# Fitting a minibinder to dihydroneopterin aldolase

The surface this binder covered on bacterial 7,8-dihydroneopterin aldolase comprised a short helical stretch, the strands beside it and a loop rich in proline and glycine. The binder, 93 residues long, met it with its first and third helices. All structures and changes in binding described here came from computer prediction, and none was measured in the lab.

Target sequence: MEAKLKLENIEIYAYHGCLEHERKVGNRFRVDFECVYPALSAATSDNLQDALDYSQIYALITREMAQSSNLLENVTYRILNAVRNEFPLITNASVTVAKYNPPLGGQVFASSITMSF

Starting binder: GLATAIERIEIVIEVSKEVIAEIEADGPDEEDEAQIEIIEDLLEEAEDLLAEAEAAEEDEDIIKRLEEIFYNIAVRVLNEDYRMEQRRKRRNQ

Computed backbone of the complex, before any changes:
């Protein structure tokens, strides 16, 4: 029995960007995470030790977002790679990282990258 | 928290002065001049709010006001920085 777990609208202040001043000032980012995992053991036992610990996934996301990257692709890839390596129970995952008000010379609400395995 | 909001405002004030100086040295166009005027008005407001915040205990209203002025400045300054960098790239080609 497979379950889908979501962490939605994680709002994080971070310092990703290609512009030097952008990396000093920082910006608001949004991370959306979802994954698929076999949940029958946790569902039947009601035992925390059998569950996917999404507090550790949240901590992983905040850890990777705290490390400045030039590209959204780089930080998004780092989150996915860490999820794959640290949570082998997860069979599929998708991560979206969005930067609010990206500096493009105009008014853009957000730019974002979605990556999956 | 209030300490984080103060730190961010202090950083964006410093960055804004640097970017404005670079744009003025690079040769501002009419849009740059209009944006610089708006940014300088916002910087004056931010410095006034900083003084108010330093006298206050932690207050959600002051934190929210600091965050709002911070983002208003940051978006404008970084857009101006981007415009200047694009002009520099074109001249260097």
């Amino acid at each position: 029995m497979e379950a889908k777990l979501k962490l939605e609208n994680i709002e994080i202040y971070a310092y990703h960007g290609c512009l030097e001043h952008e990396r000093k000032v920082g910006n608001r980012f949004r991370v959306d995470f979802e994954c698929v995992y076999p949940a029958l053991s946790a569902a039947t036992s009601d035992n925390l030790q059998d569950a996917l610990d999404y507090s550790q996934i949240y901590a992983l996301i905040t850890r990777e977002m705290a490390q400045s990257s030039n590209l959204l692709e780089n930080v998004t890839y780092r989150i996915l790679n860490a999820v794959r390596n640290e949570f082998p129970l997860i069979t599929n995952a998708s991560v979206t990282v969005a930067k609010y008000n990206p500096p493009l010379g105009g008014q853009v609400f957000a730019s974002s990258i979605t990556m999956s395995f | 928290g209030l300490a984080t909001a103060i730190e961010r405002i202090e950083i964006v004030i410093e960055v804004s002065k640097e970017v404005i100086a670079e744009i003025e040295a690079d040769g501002p166009d009419e849009e740059d001049e209009a944006q610089i005027e708006i940014i300088e008005d916002l910087l004056e407001e931010a410095e006034d709010l900083l003084a108010e915040a330093e006298a206050a205990e932690e207050d959600e209203d002051i934190i929210k006001r600091l965050e709002e002025i911070f983002y208003n400045i940051a978006v404008r300054v970084l857009n101006e920085d981007y415009r200047m960098e694009q002009r520099r790239k074109r001249r260097n080609q």

Each variant was made from the baseline, the best design so far, and compared with it. All changes were to the binder.

## 1. Arg8 to Lys, Val15 to Ala, Tyr82 to Asp

This variant was predicted to bind worse. In the first helix, Lys8 still lay against the target's Tyr13, but Ala15 only grazed target His21 and Val25, where valine had packed against both and Lys24. In the third helix, Asp82 kept the target loop's Pro103 and Leu104 but lost Gly105. Shrinking either side chain could have been responsible.

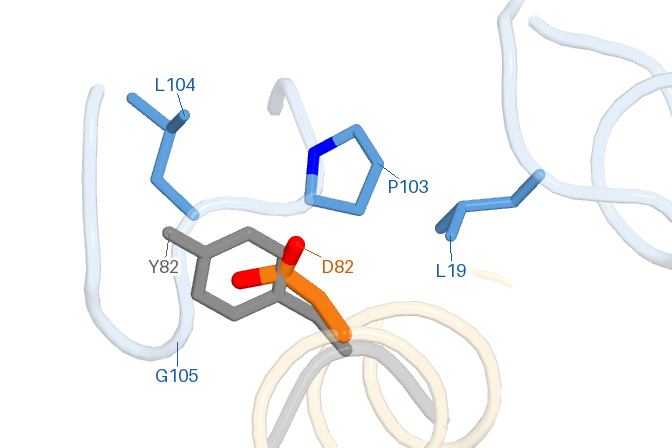
Tyr82 to Asp near target Pro103, Leu104 and Gly105, with the old side chain gray, the new one orange and target residues blue. Here and below, any dashes link polar atoms that lie close in one sampled model; a bond that most other predictions lack is treated as absent in the text.

## 2. Glu18 to His, Tyr71 to Gln, Ala74 to Phe

Together these sharply reduced predicted binding. His18 gave up glutamate's hydrogen bond to target His21 and salt bridge to Lys24. Gln71 exchanged ring packing on target Tyr13 and Arg28 for a hydrogen bond to Asn101. Phe74 pressed against target Val25 and Asn27 while the binder's Leu78 lost Val25, so crowding may have contributed.

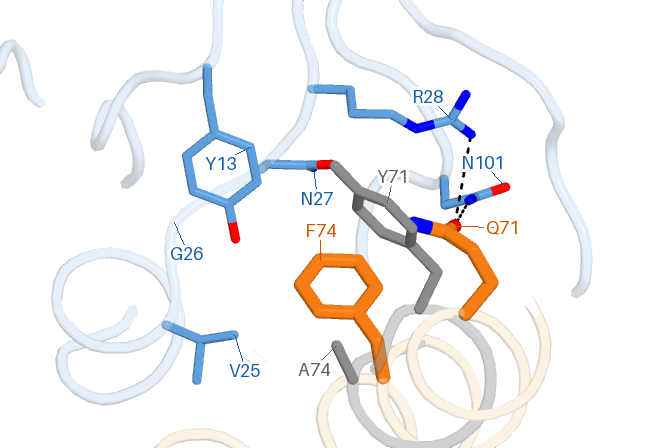
Tyr71 to Gln and Ala74 to Phe, with target Tyr13, Val25, Asn27, Arg28 and Asn101.

## 3. Asp81 to Leu

This change left the binder about as sticky in the model. Aspartate, in the third helix, had touched and hydrogen-bonded to target His21; leucine lay against target Leu19 and Glu20 instead. The new packing may have offset the lost contact.

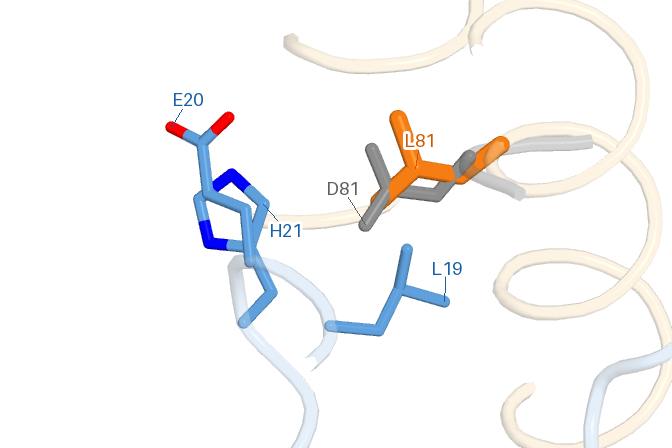
Asp81 to Leu beside target Leu19, Glu20 and His21.

## 4. Phe70 to Asn

Predicted affinity was essentially unchanged. The third-helix ring had rested on target Tyr13 and Val25, whereas asparagine hydrogen-bonded to Tyr13. The binder's Glu68 gained a salt bridge to target Arg28 as its Glu18 lost the one to Lys24. The ring appeared dispensable.

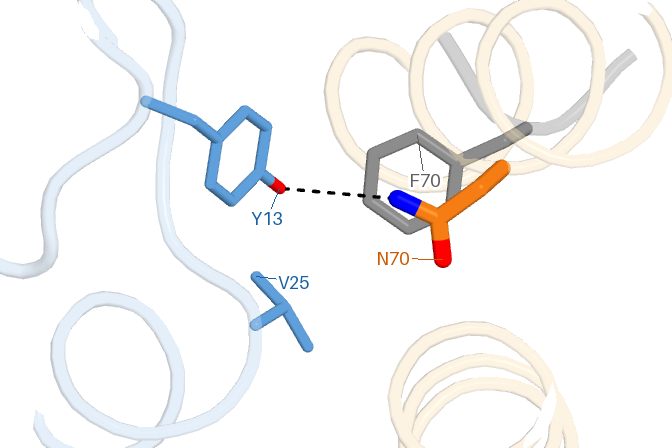
Phe70 to Asn beside target Tyr13 and Val25.

## 5. Leu78 to Val, Asn79 to Pro, Tyr82 to Ala

These changes produced much weaker modelled binding. Val78 no longer reached target His21, and Ala82 retained only target Pro103. Asn79 had hydrogen-bonded to the backbone of target Leu104, Gly105 and Gly106. Proline cannot donate such bonds and tends to disrupt helices, although its share of the loss was not isolated.

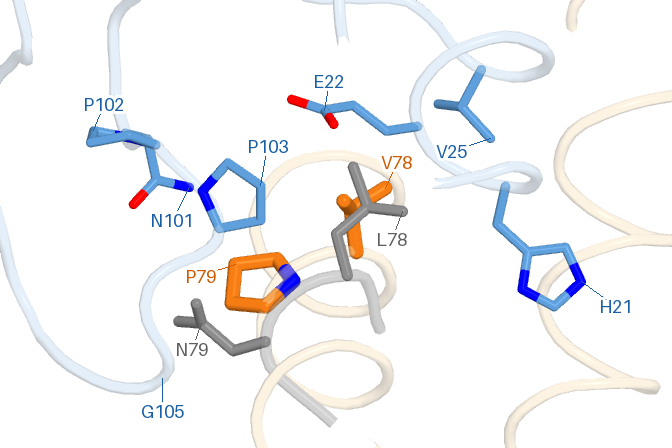
Leu78 to Val and Asn79 to Pro near target His21, Glu22, Val25, Pro103 and Gly105.

## 6. Val15 to Tyr

Computed binding fell with this change. Tyrosine kept target His21 and Val25 but lost Lys24, and the binder's Glu18 lost its bonds to His21 and Lys24. The ring was probably too bulky where binder and target helices met.

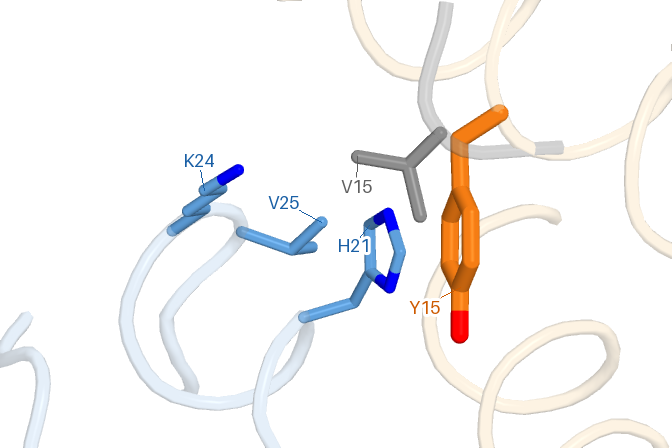
Val15 to Tyr against target His21, Lys24 and Val25.

## 7. Tyr82 to Trp

The Trp82 variant was predicted to bind about as well. Tryptophan covered target Pro103, Leu104 and Gly105 as tyrosine had, suggesting room for a larger ring but no reward for it.

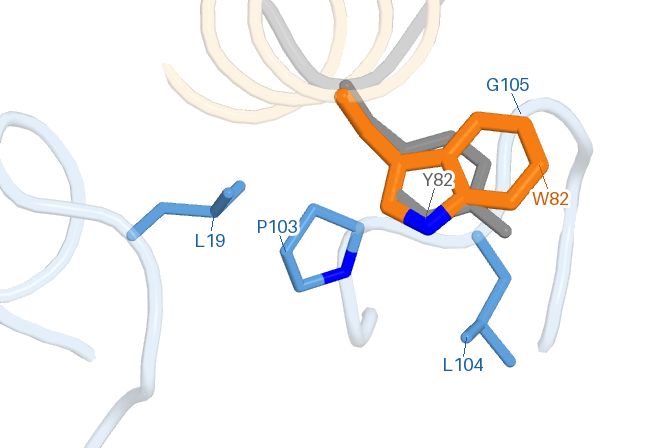
Tyr82 to Trp over target Pro103, Leu104 and Gly105.

## 8. Val19 to Leu, Tyr82 to Leu, Glu85 to Pro

This combination greatly reduced predicted binding. The binder's Leu19 only brushed target His21, on which valine had packed. Leu82 retained only target Leu104, and the binder's Asn79 lost its bond to that residue's backbone. Glu85 had scarcely touched the target, but proline there may have distorted the third helix.

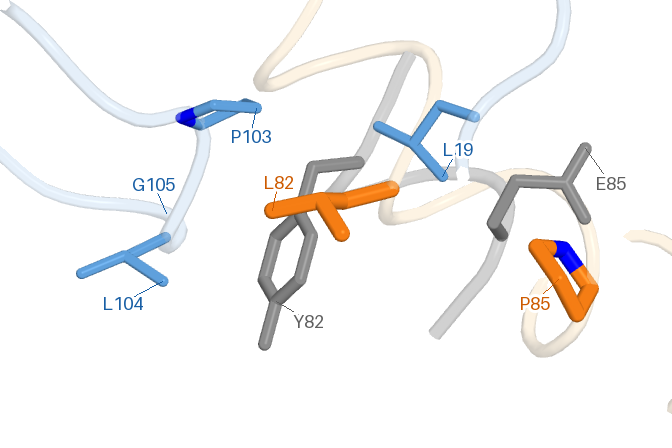
Tyr82 to Leu and Glu85 to Pro near target Leu19, Pro103, Leu104 and Gly105.

## 9. Val15 to Asn

Asparagine here made the binder less sticky in the model. It hydrogen-bonded to target His21 and still touched Val25, but lost Lys24, while the binder's Glu18 and Asp81 lost their bonds to His21. With the tyrosine result, this suggested that the site preferred a compact, nonpolar side chain.

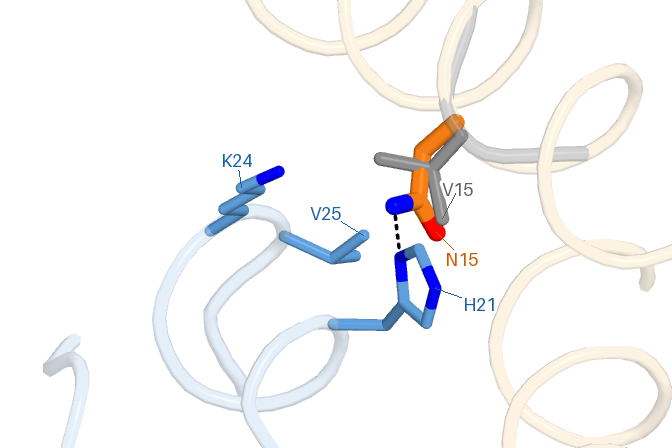
Val15 to Asn against target His21, Lys24 and Val25.

## 10. Tyr71 to Lys, Leu78 to Asn, Asn79 to Val

Predicted affinity dropped steeply. The binder could not be placed reliably, so no new contacts could be read. The changes removed a ring from target Tyr13 and Arg28, a leucine from among His21, Glu22, Val25 and Pro103, and the amide that bonded to the loop backbone.

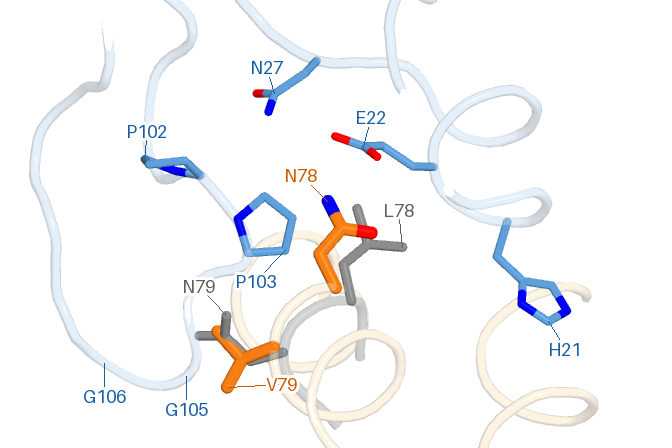
Leu78 to Asn and Asn79 to Val, with target His21, Glu22, Pro103, Gly105 and Gly106.

## 11. Arg8 to Gln, Val12 to Phe, Leu78 to His

The result was far weaker modelled binding. Gln8 lost target Tyr13, while Phe12 still touched Val25. His78 left target His21 and Val25, reaching Asn27 and hydrogen-bonding to the Gly26 backbone. The binder shifted, pulling its Val15 off target His21 and Val25; either new ring might have forced the move.

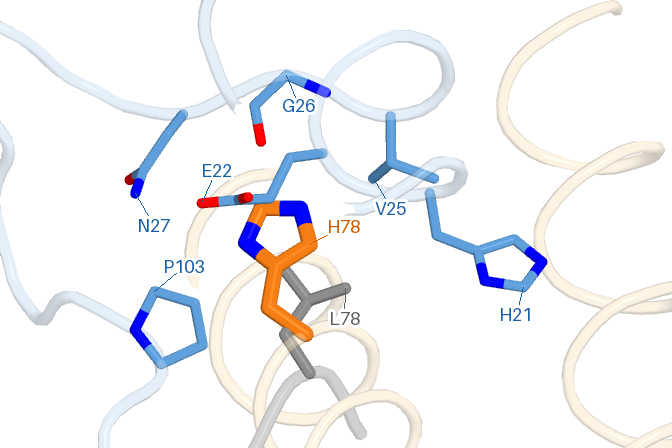
Leu78 to His among target His21, Glu22, Val25, Gly26, Asn27 and Pro103.

## 12. Phe70 to Leu

Computed binding stayed about level. Leucine kept target Tyr13 and lost Val25, and the salt bridges rearranged as they had with asparagine. That such different side chains both served suggested an undemanding position.

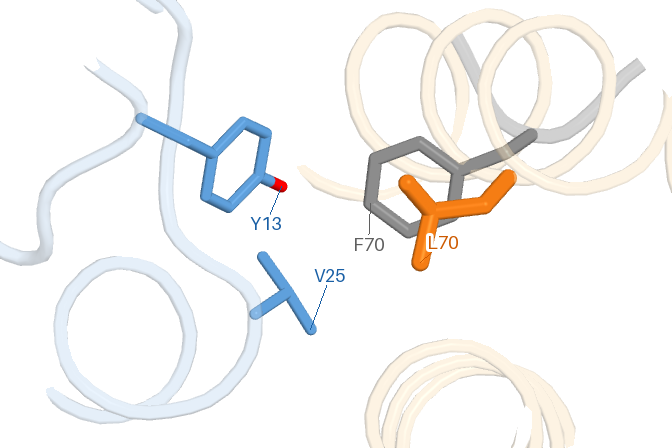
Phe70 to Leu beside target Tyr13 and Val25.

## 13. Leu78 to Lys, Asp81 to Asn, Tyr82 to Phe

This variant was expected to bind worse. Asn81 preserved the bond to target His21, and Phe82 kept the loop contacts while adding target Leu19. Lys78 bonded to the target's Gly26 backbone but lost His21. A charge in leucine's snug position was the likeliest cause, though it was not tested alone.

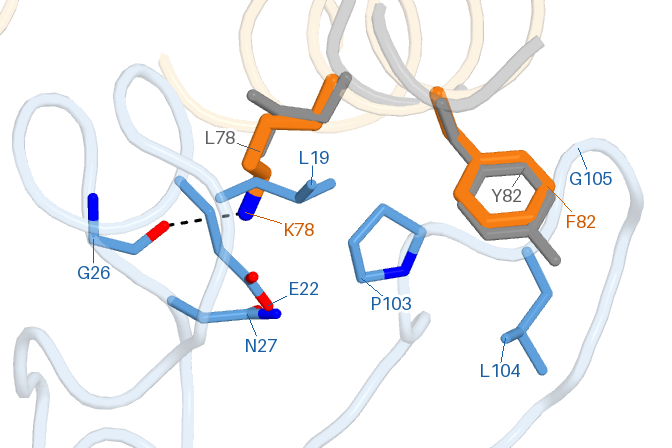
Leu78 to Lys and Tyr82 to Phe near target Leu19, Glu22, Gly26, Pro103 and Leu104.

## 14. Val15 to Ile, Tyr82 to Gln, Glu85 to Asp

These had little effect on predicted binding. Ile15, branched and nonpolar like valine, packed on target His21 and Lys24, though not Val25. Gln82 held target Pro103 and Leu104, so a ring seemed not to be essential there. Asp85 made no lasting contact.

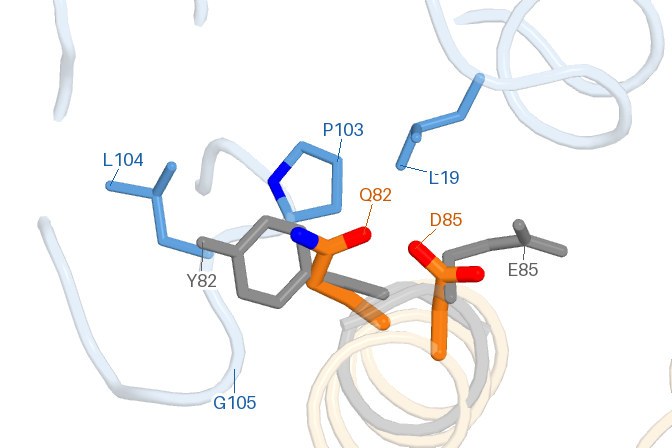
Tyr82 to Gln and Glu85 to Asp near target Leu19, Pro103, Leu104 and Gly105.

## 15. Ala74 to Ser, Tyr82 to Val, Arg83 to Tyr

The trio left the binder less sticky in the model. Ser74 grazed target Val25 as alanine had, Val82 kept tyrosine's loop partners, and Tyr83 lost arginine's glancing contact with target Gly105. The binder's Leu78 slipped off target Val25 and its Asp81 stopped packing on His21, but the contacts pointed to no single cause.

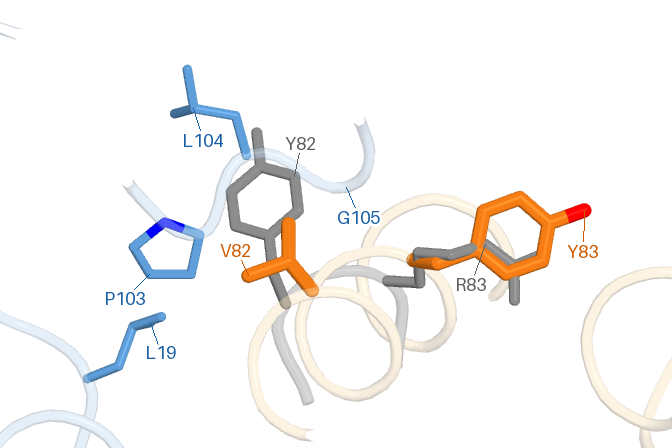
Tyr82 to Val and Arg83 to Tyr near target Pro103, Leu104 and Gly105.

## 16. Asp81 to Phe

Predicted affinity improved, and this variant became the baseline. Phenylalanine gave up aspartate's hydrogen bond but packed on target Leu19, Glu20 and His21. Leucine had missed His21, so an aromatic face against that histidine plausibly made the difference. The binder's Tyr71 also gained bonds to target Asn27 and Asn101, but it had done so in variants that were no better.

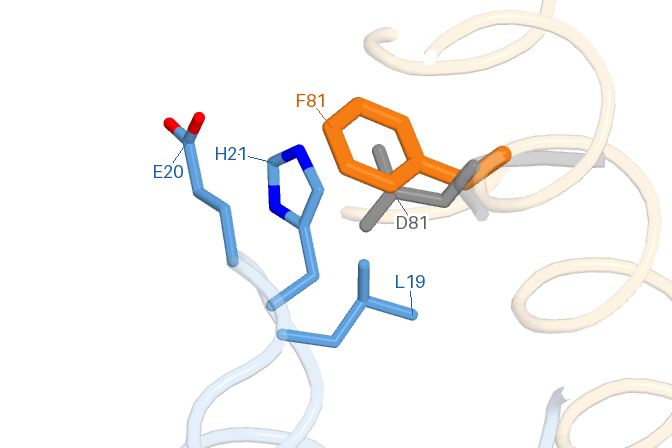
Asp81 to Phe against target Leu19, Glu20 and His21.

## 17. Val19 to Ile, Ile63 to Val, Arg83 to Leu

Added to Phe81, these produced tighter modelled binding and were kept. Ile19 packed on target His21 and Leu83 on target Gly105, as their predecessors had in the baseline; position 63 stayed clear of the target. The binder's Glu22 gained a hydrogen bond to target His21, while its Leu78 lost Pro103 and its Phe81 lost Leu19 and Glu20. These contacts did not clearly explain the gain, and no single change could be credited.

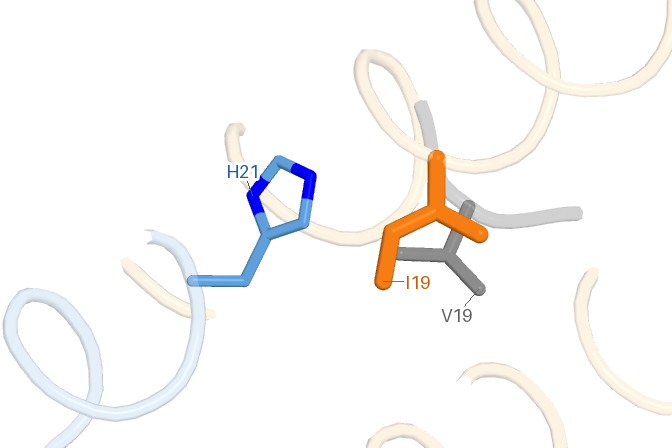
Val19 to Ile beside target His21.

## What the predictions favored

The last variant was the best overall, with a confidently predicted interface. It differed from the start by Val19 to Ile, Ile63 to Val, Asp81 to Phe and Arg83 to Leu.

Final binder: GLATAIERIEIVIEVSKEIIAEIEADGPDEEDEAQIEIIEDLLEEAEDLLAEAEAAEEDEDIVKRLEEIFYNIAVRVLNEFYLMEQRRKRRNQ

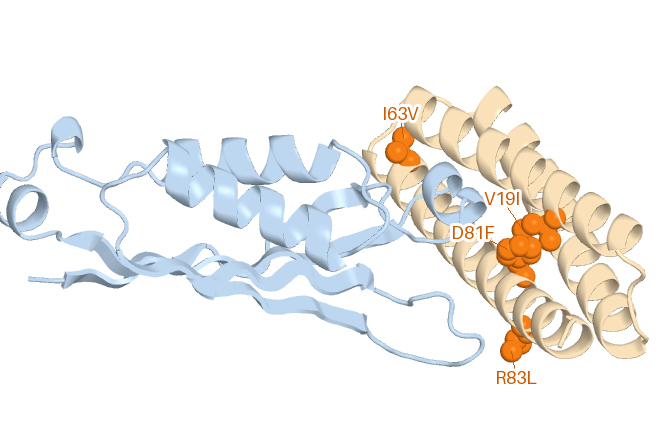
The final complex, with the target pale blue, the binder pale orange and side chains that differ from the start as orange spheres.

The predictions favored surrounding the target's His21 and Val25 with well-fitted nonpolar side chains: valine or isoleucine at binder positions 15 and 19, leucine at 78 and phenylalanine at 81. On the target's 101–106 loop, they favored Asn79 bonding to the backbone and tyrosine or tryptophan at 82, although glutamine was tolerated in one combination. Tyr71 bridged the target's strand and loop, whereas position 70 and the Glu18 salt bridge appeared negotiable.

The clearest things to avoid were a bulky ring or a polar amide at binder position 15. Every variant that replaced Tyr71, Leu78 or Asn79, or put proline in the third helix, also lost predicted affinity, though always alongside other changes.